Tuning a minibinder against an Actinomycetes lipoprotein

The starting design is a 71-residue minibinder that lays two helices against a periplasmic or secreted lipoprotein from Actinomycetes. Every structure and binding outcome here is computed, and none is measured.

Target sequence: MSPAVPTGLSGAAVAKALERGGFEYVSTRGSHAKYRSGERTAIVPLHRSLAPGTLRSILRQANWTVDDLQAHLK

Starting design: NRMRRRIKRQIELYADLIYPIAKDNNLTLEEKEKAFKDLLEFLKEDFGENFTEEDEKEFLRKFEEIVKELQ

Predicted starting complex, target first:
């Protein structure tokens, strides 16, 4: 089993995945977009390519596994 | 009580986001400082008056610890 997250994903791609998974866009401050589902808030840096650590942080905020993310990517 | 747990959890989650941002060699210092400010403003927006001066000091302290650790 590999805990590695996908590489090369943009903030925009992750934001779309969050929307497909039930998160709603709330607001943007600077280069950071906020998404919400219930009491969960996920902040997505709108970078062209997210560092692995940044992506792991987003998944933790959303309480998603890598599999959850991959299920909502197209 | 539930609100206090929610605020503390959110501070921890945003601090965990700051860590990879602070390590990102493709970002300038100005961009890293702005990321901290953006996250602080999101906390104030989410919790309003429930986000106290003590909570803000705690978030600042976590940021300072992360910056210090990366040096």
């Amino acid at each position: 089993m590999s805990p590695a997250v996908p590489t090369g994903l943009s903030g925009a791609a992750v934001a779309k995945a969050l929307e497909r998974g039930g998160f709603e866009y709330v607001s943007t401050r600077g280069s950071h977009a906020k998404y919400r589902s219930g009491e969960r808030t996920a902040i997505v840096p709108l970078h062209r390519s997210l560092a692995p650590g940044t992506l792991r942080s987003i998944l933790r905020q959303a309480n998603w596994t890598v599999d959850d993310l991959q299920a909502h990517l197209k | 009580n539930r609100m206090r747990r929610r605020i503390k959890r959110q501070i921890e989650l945003y601090a965990d986001l700051i860590y990879p941002i602070a390590k990102d060699n493709n970002l300038t210092l100005e961009e890293k400082e702005k990321a901290f400010k953006d996250l602080l403003e999101f906390l104030k927006e989410d919790f309003g008056e429930n986000f106290t001066e003590e909570d803000e000091k705690e978030f600042l302290r976590k940021f300072e610890e992360i910056v210090k650790e990366l040096q």

On the binder's first helix, Leu13, Tyr14, Leu17 and Pro20 rest against a target helix and the target's strand residue Ile43. The binder's second helix sets Phe42 on the target's strands, with acidic residues around it facing target Arg29, His32, Lys34 and Arg36. Each variant is made from and compared with the current lead, initially this design.

Problem: Binder Asp16 forms a salt bridge with target Arg60, loop residue Leu27 touches target His47, and Phe42 lies against target Arg29, His32, Lys34 and Ile43. Does binding rise after Asp16 to Ser, Leu27 to Asn and Phe42 to Gln?

Solution: No, predicted binding falls sharply, and no reliable complex emerges. Losing the aromatic ring is a plausible cause, but any of the mutations could contribute.

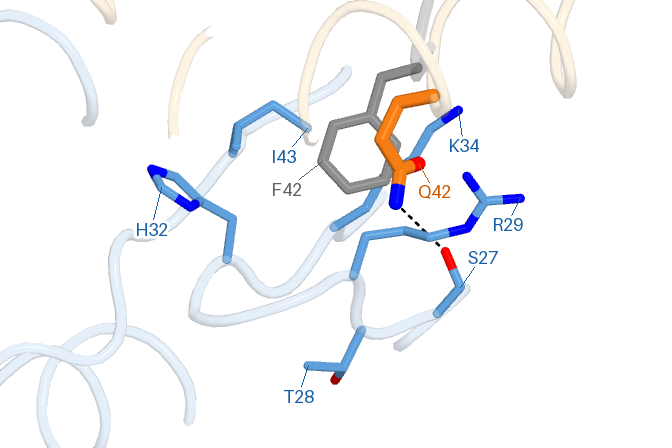
Binder Phe42 to Gln, with the old side chain gray, the new one orange, and target residues including Arg29, His32, Lys34 and Ile43 blue. Throughout, dashed lines are the polar contacts of just the one model drawn; the text counts only contacts that most of the models share.

Problem: Binder Asp46, on the second helix, forms salt bridges with target Lys34 and Arg36. Is Asp46 to Leu better, worse or a tie?

Solution: Far worse in the prediction, with no convincing bound arrangement. Leucine cannot pair with those positive charges, which likely explains the drop.

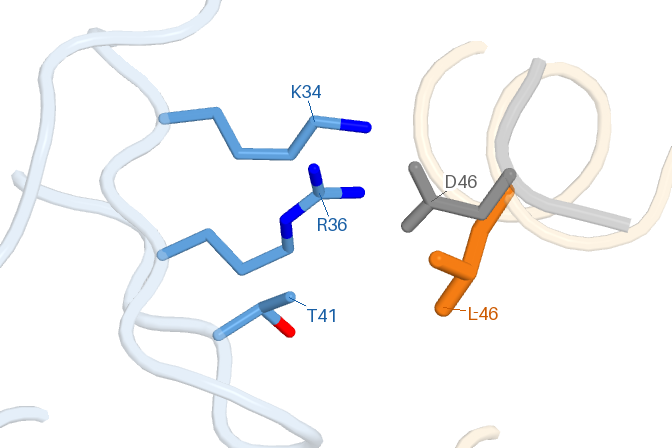
Binder Asp46 to Leu near target Lys34, Arg36 and Thr41.

Problem: Binder Tyr14 and Leu17 cover target Ile43, and Leu17 also meets target Ser57. Binder Glu45 makes polar contacts with target Ser27, Arg29 and Lys34. Should Tyr14 to Thr, Leu17 to Tyr and Glu45 to Tyr go forward?

Solution: No, together they badly undermine modelled binding and leave the binder's placement uncertain. Disturbed packing and lost charge pairing may both matter.

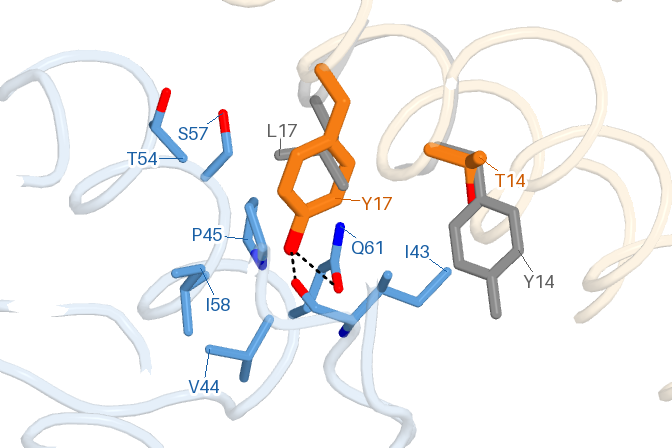
Binder Leu17 to Tyr and Tyr14 to Thr near target Ile43, Pro45, Ser57 and Gln61.

Problem: Is binding lost with binder Asp46 to Gly, at the position paired with target Lys34 and Arg36?

Solution: Yes, predicted binding declines steeply, and no dependable fit is found. Glycine removes the charge and may also loosen the helix.

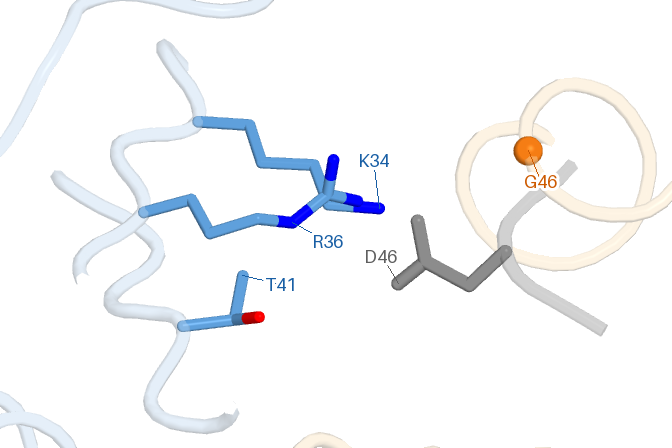
Binder Asp46 to Gly near target Lys34, Arg36 and Thr41.

Problem: Binder Glu41, on the second helix, leans on target Arg29. Would Glu41 to Gln strengthen the grip?

Solution: No, computed binding stays roughly where it was, and the mutation is not kept. Glutamine preserves the contact, suggesting that charge is dispensable here.

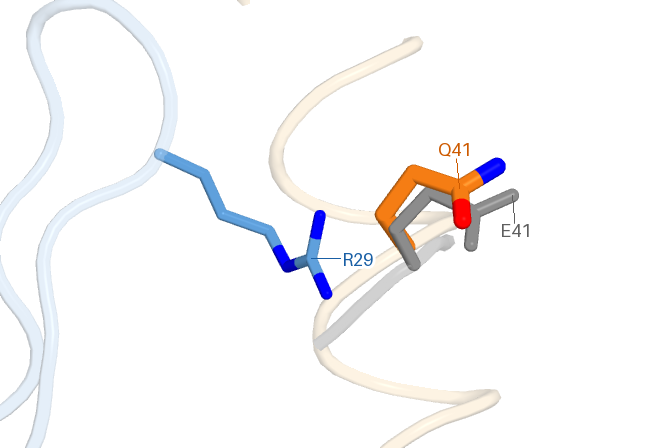
Binder Glu41 to Gln beside target Arg29.

Problem: Binder Lys37, on the second helix, makes no lasting contact with the target. Does binding rise after Lys37 to Glu?

Solution: Yes, predicted binding rises greatly, and this variant becomes the current lead. Glu37 has no lasting contact either, so contacts do not explain the gain. Extra negative charge may suit the target's basic face from a distance.

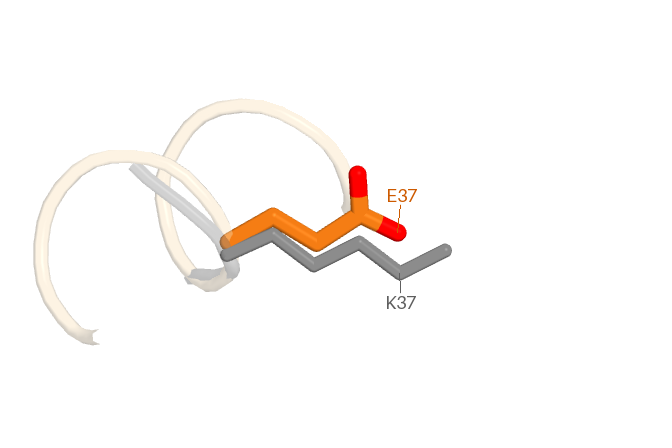
Binder Lys37 to Glu, with no target residue close enough to show.

Problem: Binder Glu41 rests on target Arg29. Tag Glu41 to Asp as better, worse or a tie.

Solution: Worse, by prediction. Aspartate still touches target Arg29, but since glutamine is tolerated, length seems to matter more than charge. Aspartate is also less comfortable in helices.

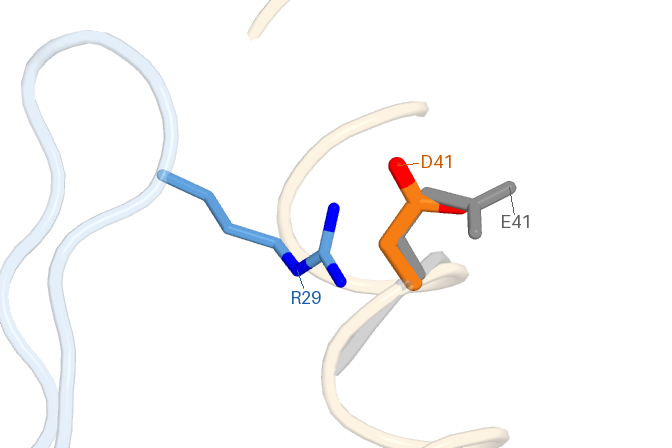
Binder Glu41 to Asp beside target Arg29.

Problem: Binder Ala35, on the second helix, just grazes target His32. Should Ala35 to Val go into affinity maturation?

Solution: It is optional, as modelled binding seems unaffected. The larger valine settles against target His32 without evident benefit, and the current lead stays.

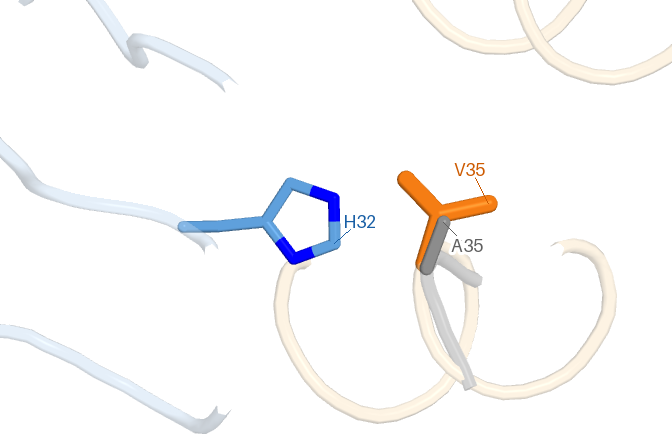
Binder Ala35 to Val beside target His32.

Problem: In the current lead, Tyr14 touches target Ile43, and Asp16 bonds with target Ser57 and Arg60. Binder Asp38 lies against target Arg29 and His32, hydrogen-bonding to the latter. Is binding lost with Tyr14 to Lys, Asp16 to Glu and Asp38 to Glu?

Solution: Yes, predicted binding declines severely. There is no trustworthy complex to inspect, and this variant alone cannot apportion the blame.

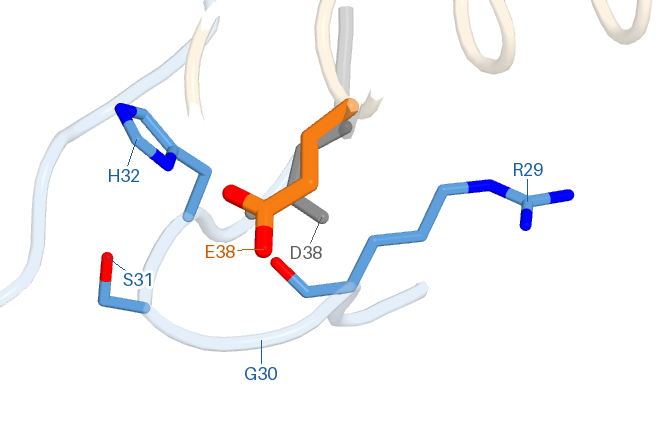
Binder Asp38 to Glu, one of the combined mutations, near target Arg29, Gly30, Ser31 and His32.

Problem: Would binder Asp38 to Glu alone, at the contact with target Arg29 and His32, strengthen the grip?

Solution: No, it greatly weakens the modelled grip. Glu38 keeps the target Arg29 contact and His32 hydrogen bond, but trades packing against His32 for target Gly30. Binder Arg6 and Leu17 pick up target Glu39 and Pro45 respectively, while binder Leu27 leaves target His47. The extra carbon may nudge the binder out of position.

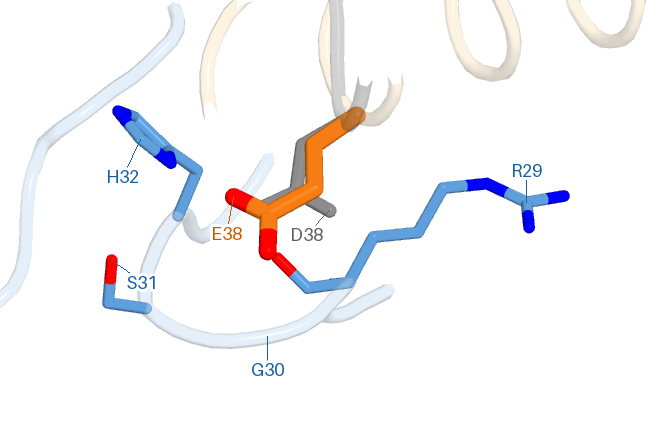
Binder Asp38 to Glu near target Arg29, Gly30, Ser31 and His32.

Problem: Does binding rise after binder Asp46 to Ala, which replaces the partner of target Lys34 and Arg36?

Solution: No, predicted binding falls sharply, with no credible docking. Alanine favors helices, so the shared problem with leucine and glycine is probably the missing carboxylate.

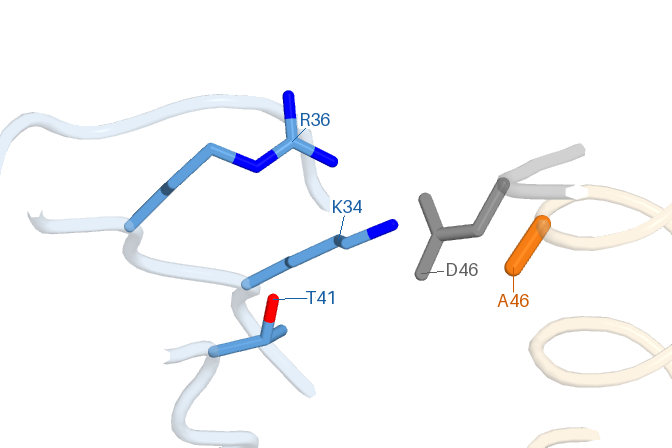
Binder Asp46 to Ala near target Lys34, Arg36 and Thr41.

Problem: Binder Gln10, on the first helix, only brushes target Thr41. Is Gln10 to Met better, worse or a tie?

Solution: Worse, as computed. Methionine also only brushes that threonine, and binder Asp38 gains a hydrogen bond to the backbone of target Ser31. These contacts do not explain the decline.

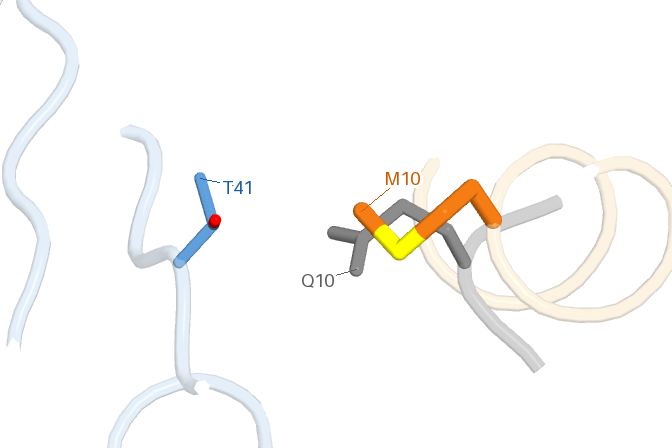
Binder Gln10 to Met near target Thr41.

Problem: Binder Asp16, on the first helix, hydrogen-bonds to target Ser57 and pairs with target Arg60. Should Asp16 to Glu go forward?

Solution: No, it is predicted to undermine binding. The salt bridge survives and binder Leu17 gains target Pro45, but the hydrogen bond disappears. The shorter acid probably fits this spot better.

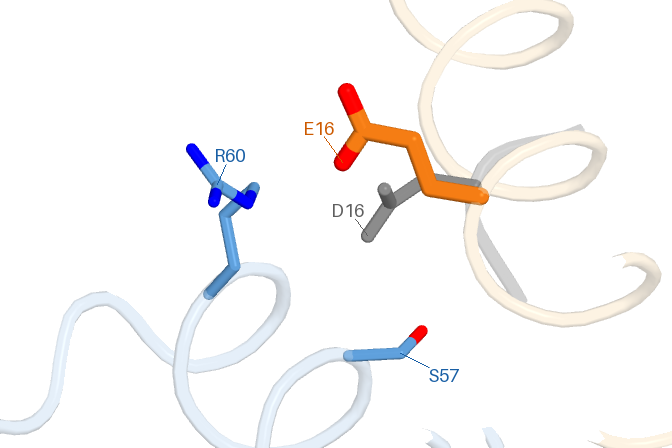
Binder Asp16 to Glu near target Ser57 and Arg60.

Problem: Binder Pro20, on the first helix, sits against target Gly53 and Thr54. Is binding lost with Pro20 to Ala?

Solution: No, there is a large predicted gain, and Ala20 joins Glu37 in the current lead. Alanine touches the same residues, so the benefit may come from the backbone, since proline disrupts helical hydrogen bonding and alanine supports it.

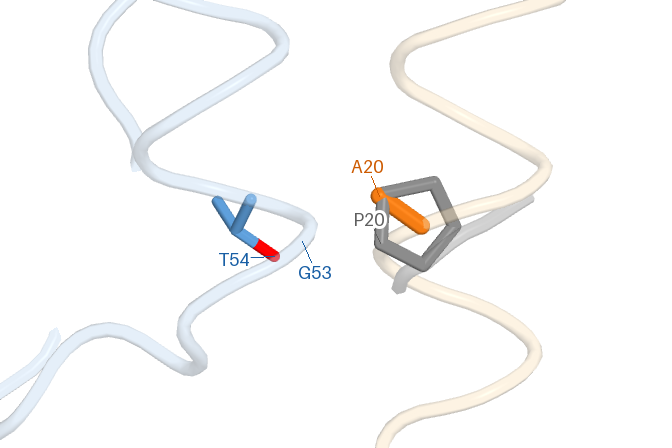
Binder Pro20 to Ala against target Gly53 and Thr54.

Problem: Binder Tyr14 contacts target Ile43, Leu27 contacts target His47, and Ala35 skims target His32. Would Tyr14 to Lys, Leu27 to Val and Ala35 to Val strengthen the grip?

Solution: Yes, modelled binding strengthens, and all three enter the current lead. Lys14 still lies on target Ile43 and adds hydrogen bonds to target Gln61 and the backbone of target Thr41. Val35 meets target His32, while Val27 nearly lets go of target His47. Elsewhere, binder Arg2 and Arg6 engage target Glu39, binder Leu13 gains target Gln61, and binder Leu39 leaves target Ile43.

Lysine's long stem and polar tip may help, but no variant isolates it. Its earlier poor showing came alongside Asp16 to Glu and Asp38 to Glu, each unfavorable alone.

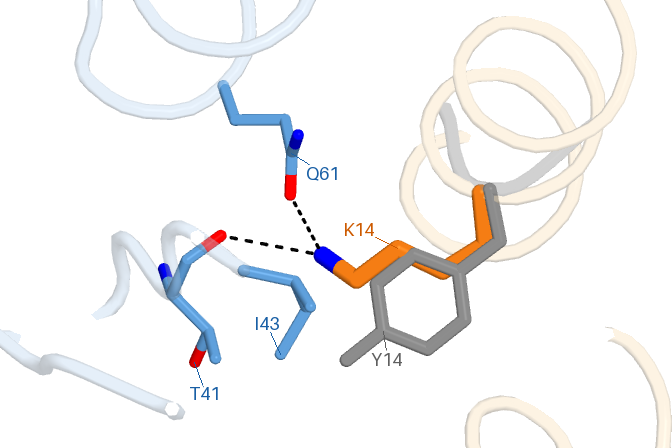
Binder Tyr14 to Lys near target Thr41, Ile43 and Gln61.

Problem: Binder Arg2, early in the first helix, now forms a salt bridge with target Glu39. Does binding rise after Arg2 to His?

Solution: No, predicted binding stays flat, and Arg2 remains. Histidine hardly reaches the glutamate, suggesting that this salt bridge contributes little.

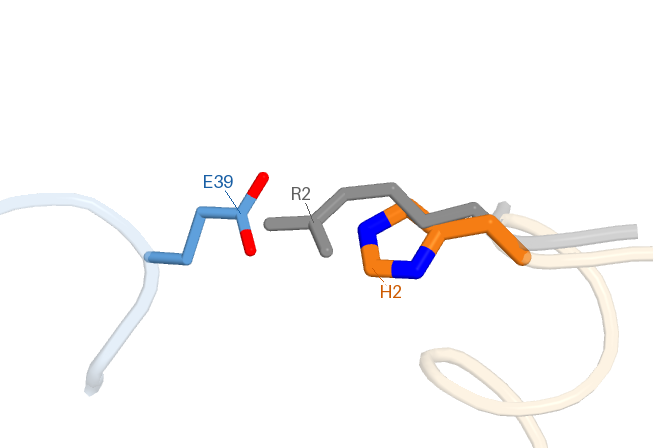
Binder Arg2 to His near target Glu39.

The best design carries Tyr14 to Lys, Pro20 to Ala, Leu27 to Val, Ala35 to Val and Lys37 to Glu. It is predicted to bind far better than the start, with a confidently modelled interface.

Final design: NRMRRRIKRQIELKADLIYAIAKDNNVTLEEKEKVFEDLLEFLKEDFGENFTEEDEKEFLRKFEEIVKELQ

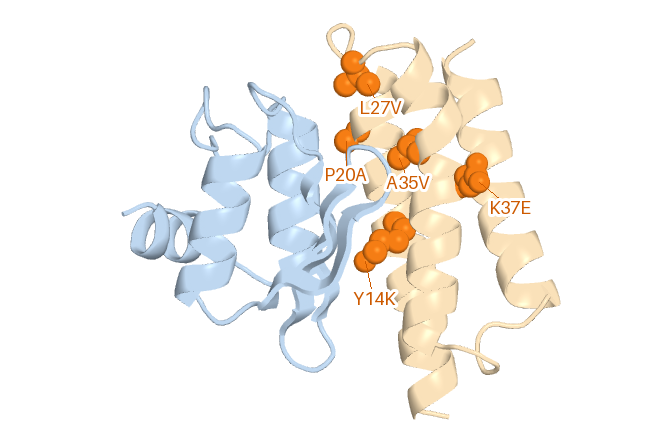
The final complex, with the target pale blue, the binder pale orange and the mutated side chains as orange spheres.

Against this target, the predictions favor an acidic second helix facing the basic strands. The clearest preferences are binder Asp46 at target Lys34 and Arg36, the short Asp38 at target His32, and Glu over Lys at binder position 37. Binder position 41 accepts Glu or Gln. In the final model, binder Phe42 supplies broad aromatic packing, Glu45 pairs with target Arg29 and Lys34, and Glu31 hydrogen-bonds to target Ser31, His32 and His47, though none is tested alone.

On the binder's first helix, the predictions favor Asp16 beside target Arg60 and a small, helix-friendly Ala20 against target Gly53 and Thr54, with Lys14 and Leu17 covering target Ile43 in the best design. They argue against removing the binder's charge at 46, lengthening its aspartates at 16 or 38, shortening Glu41, placing methionine at 10 or keeping proline at 20.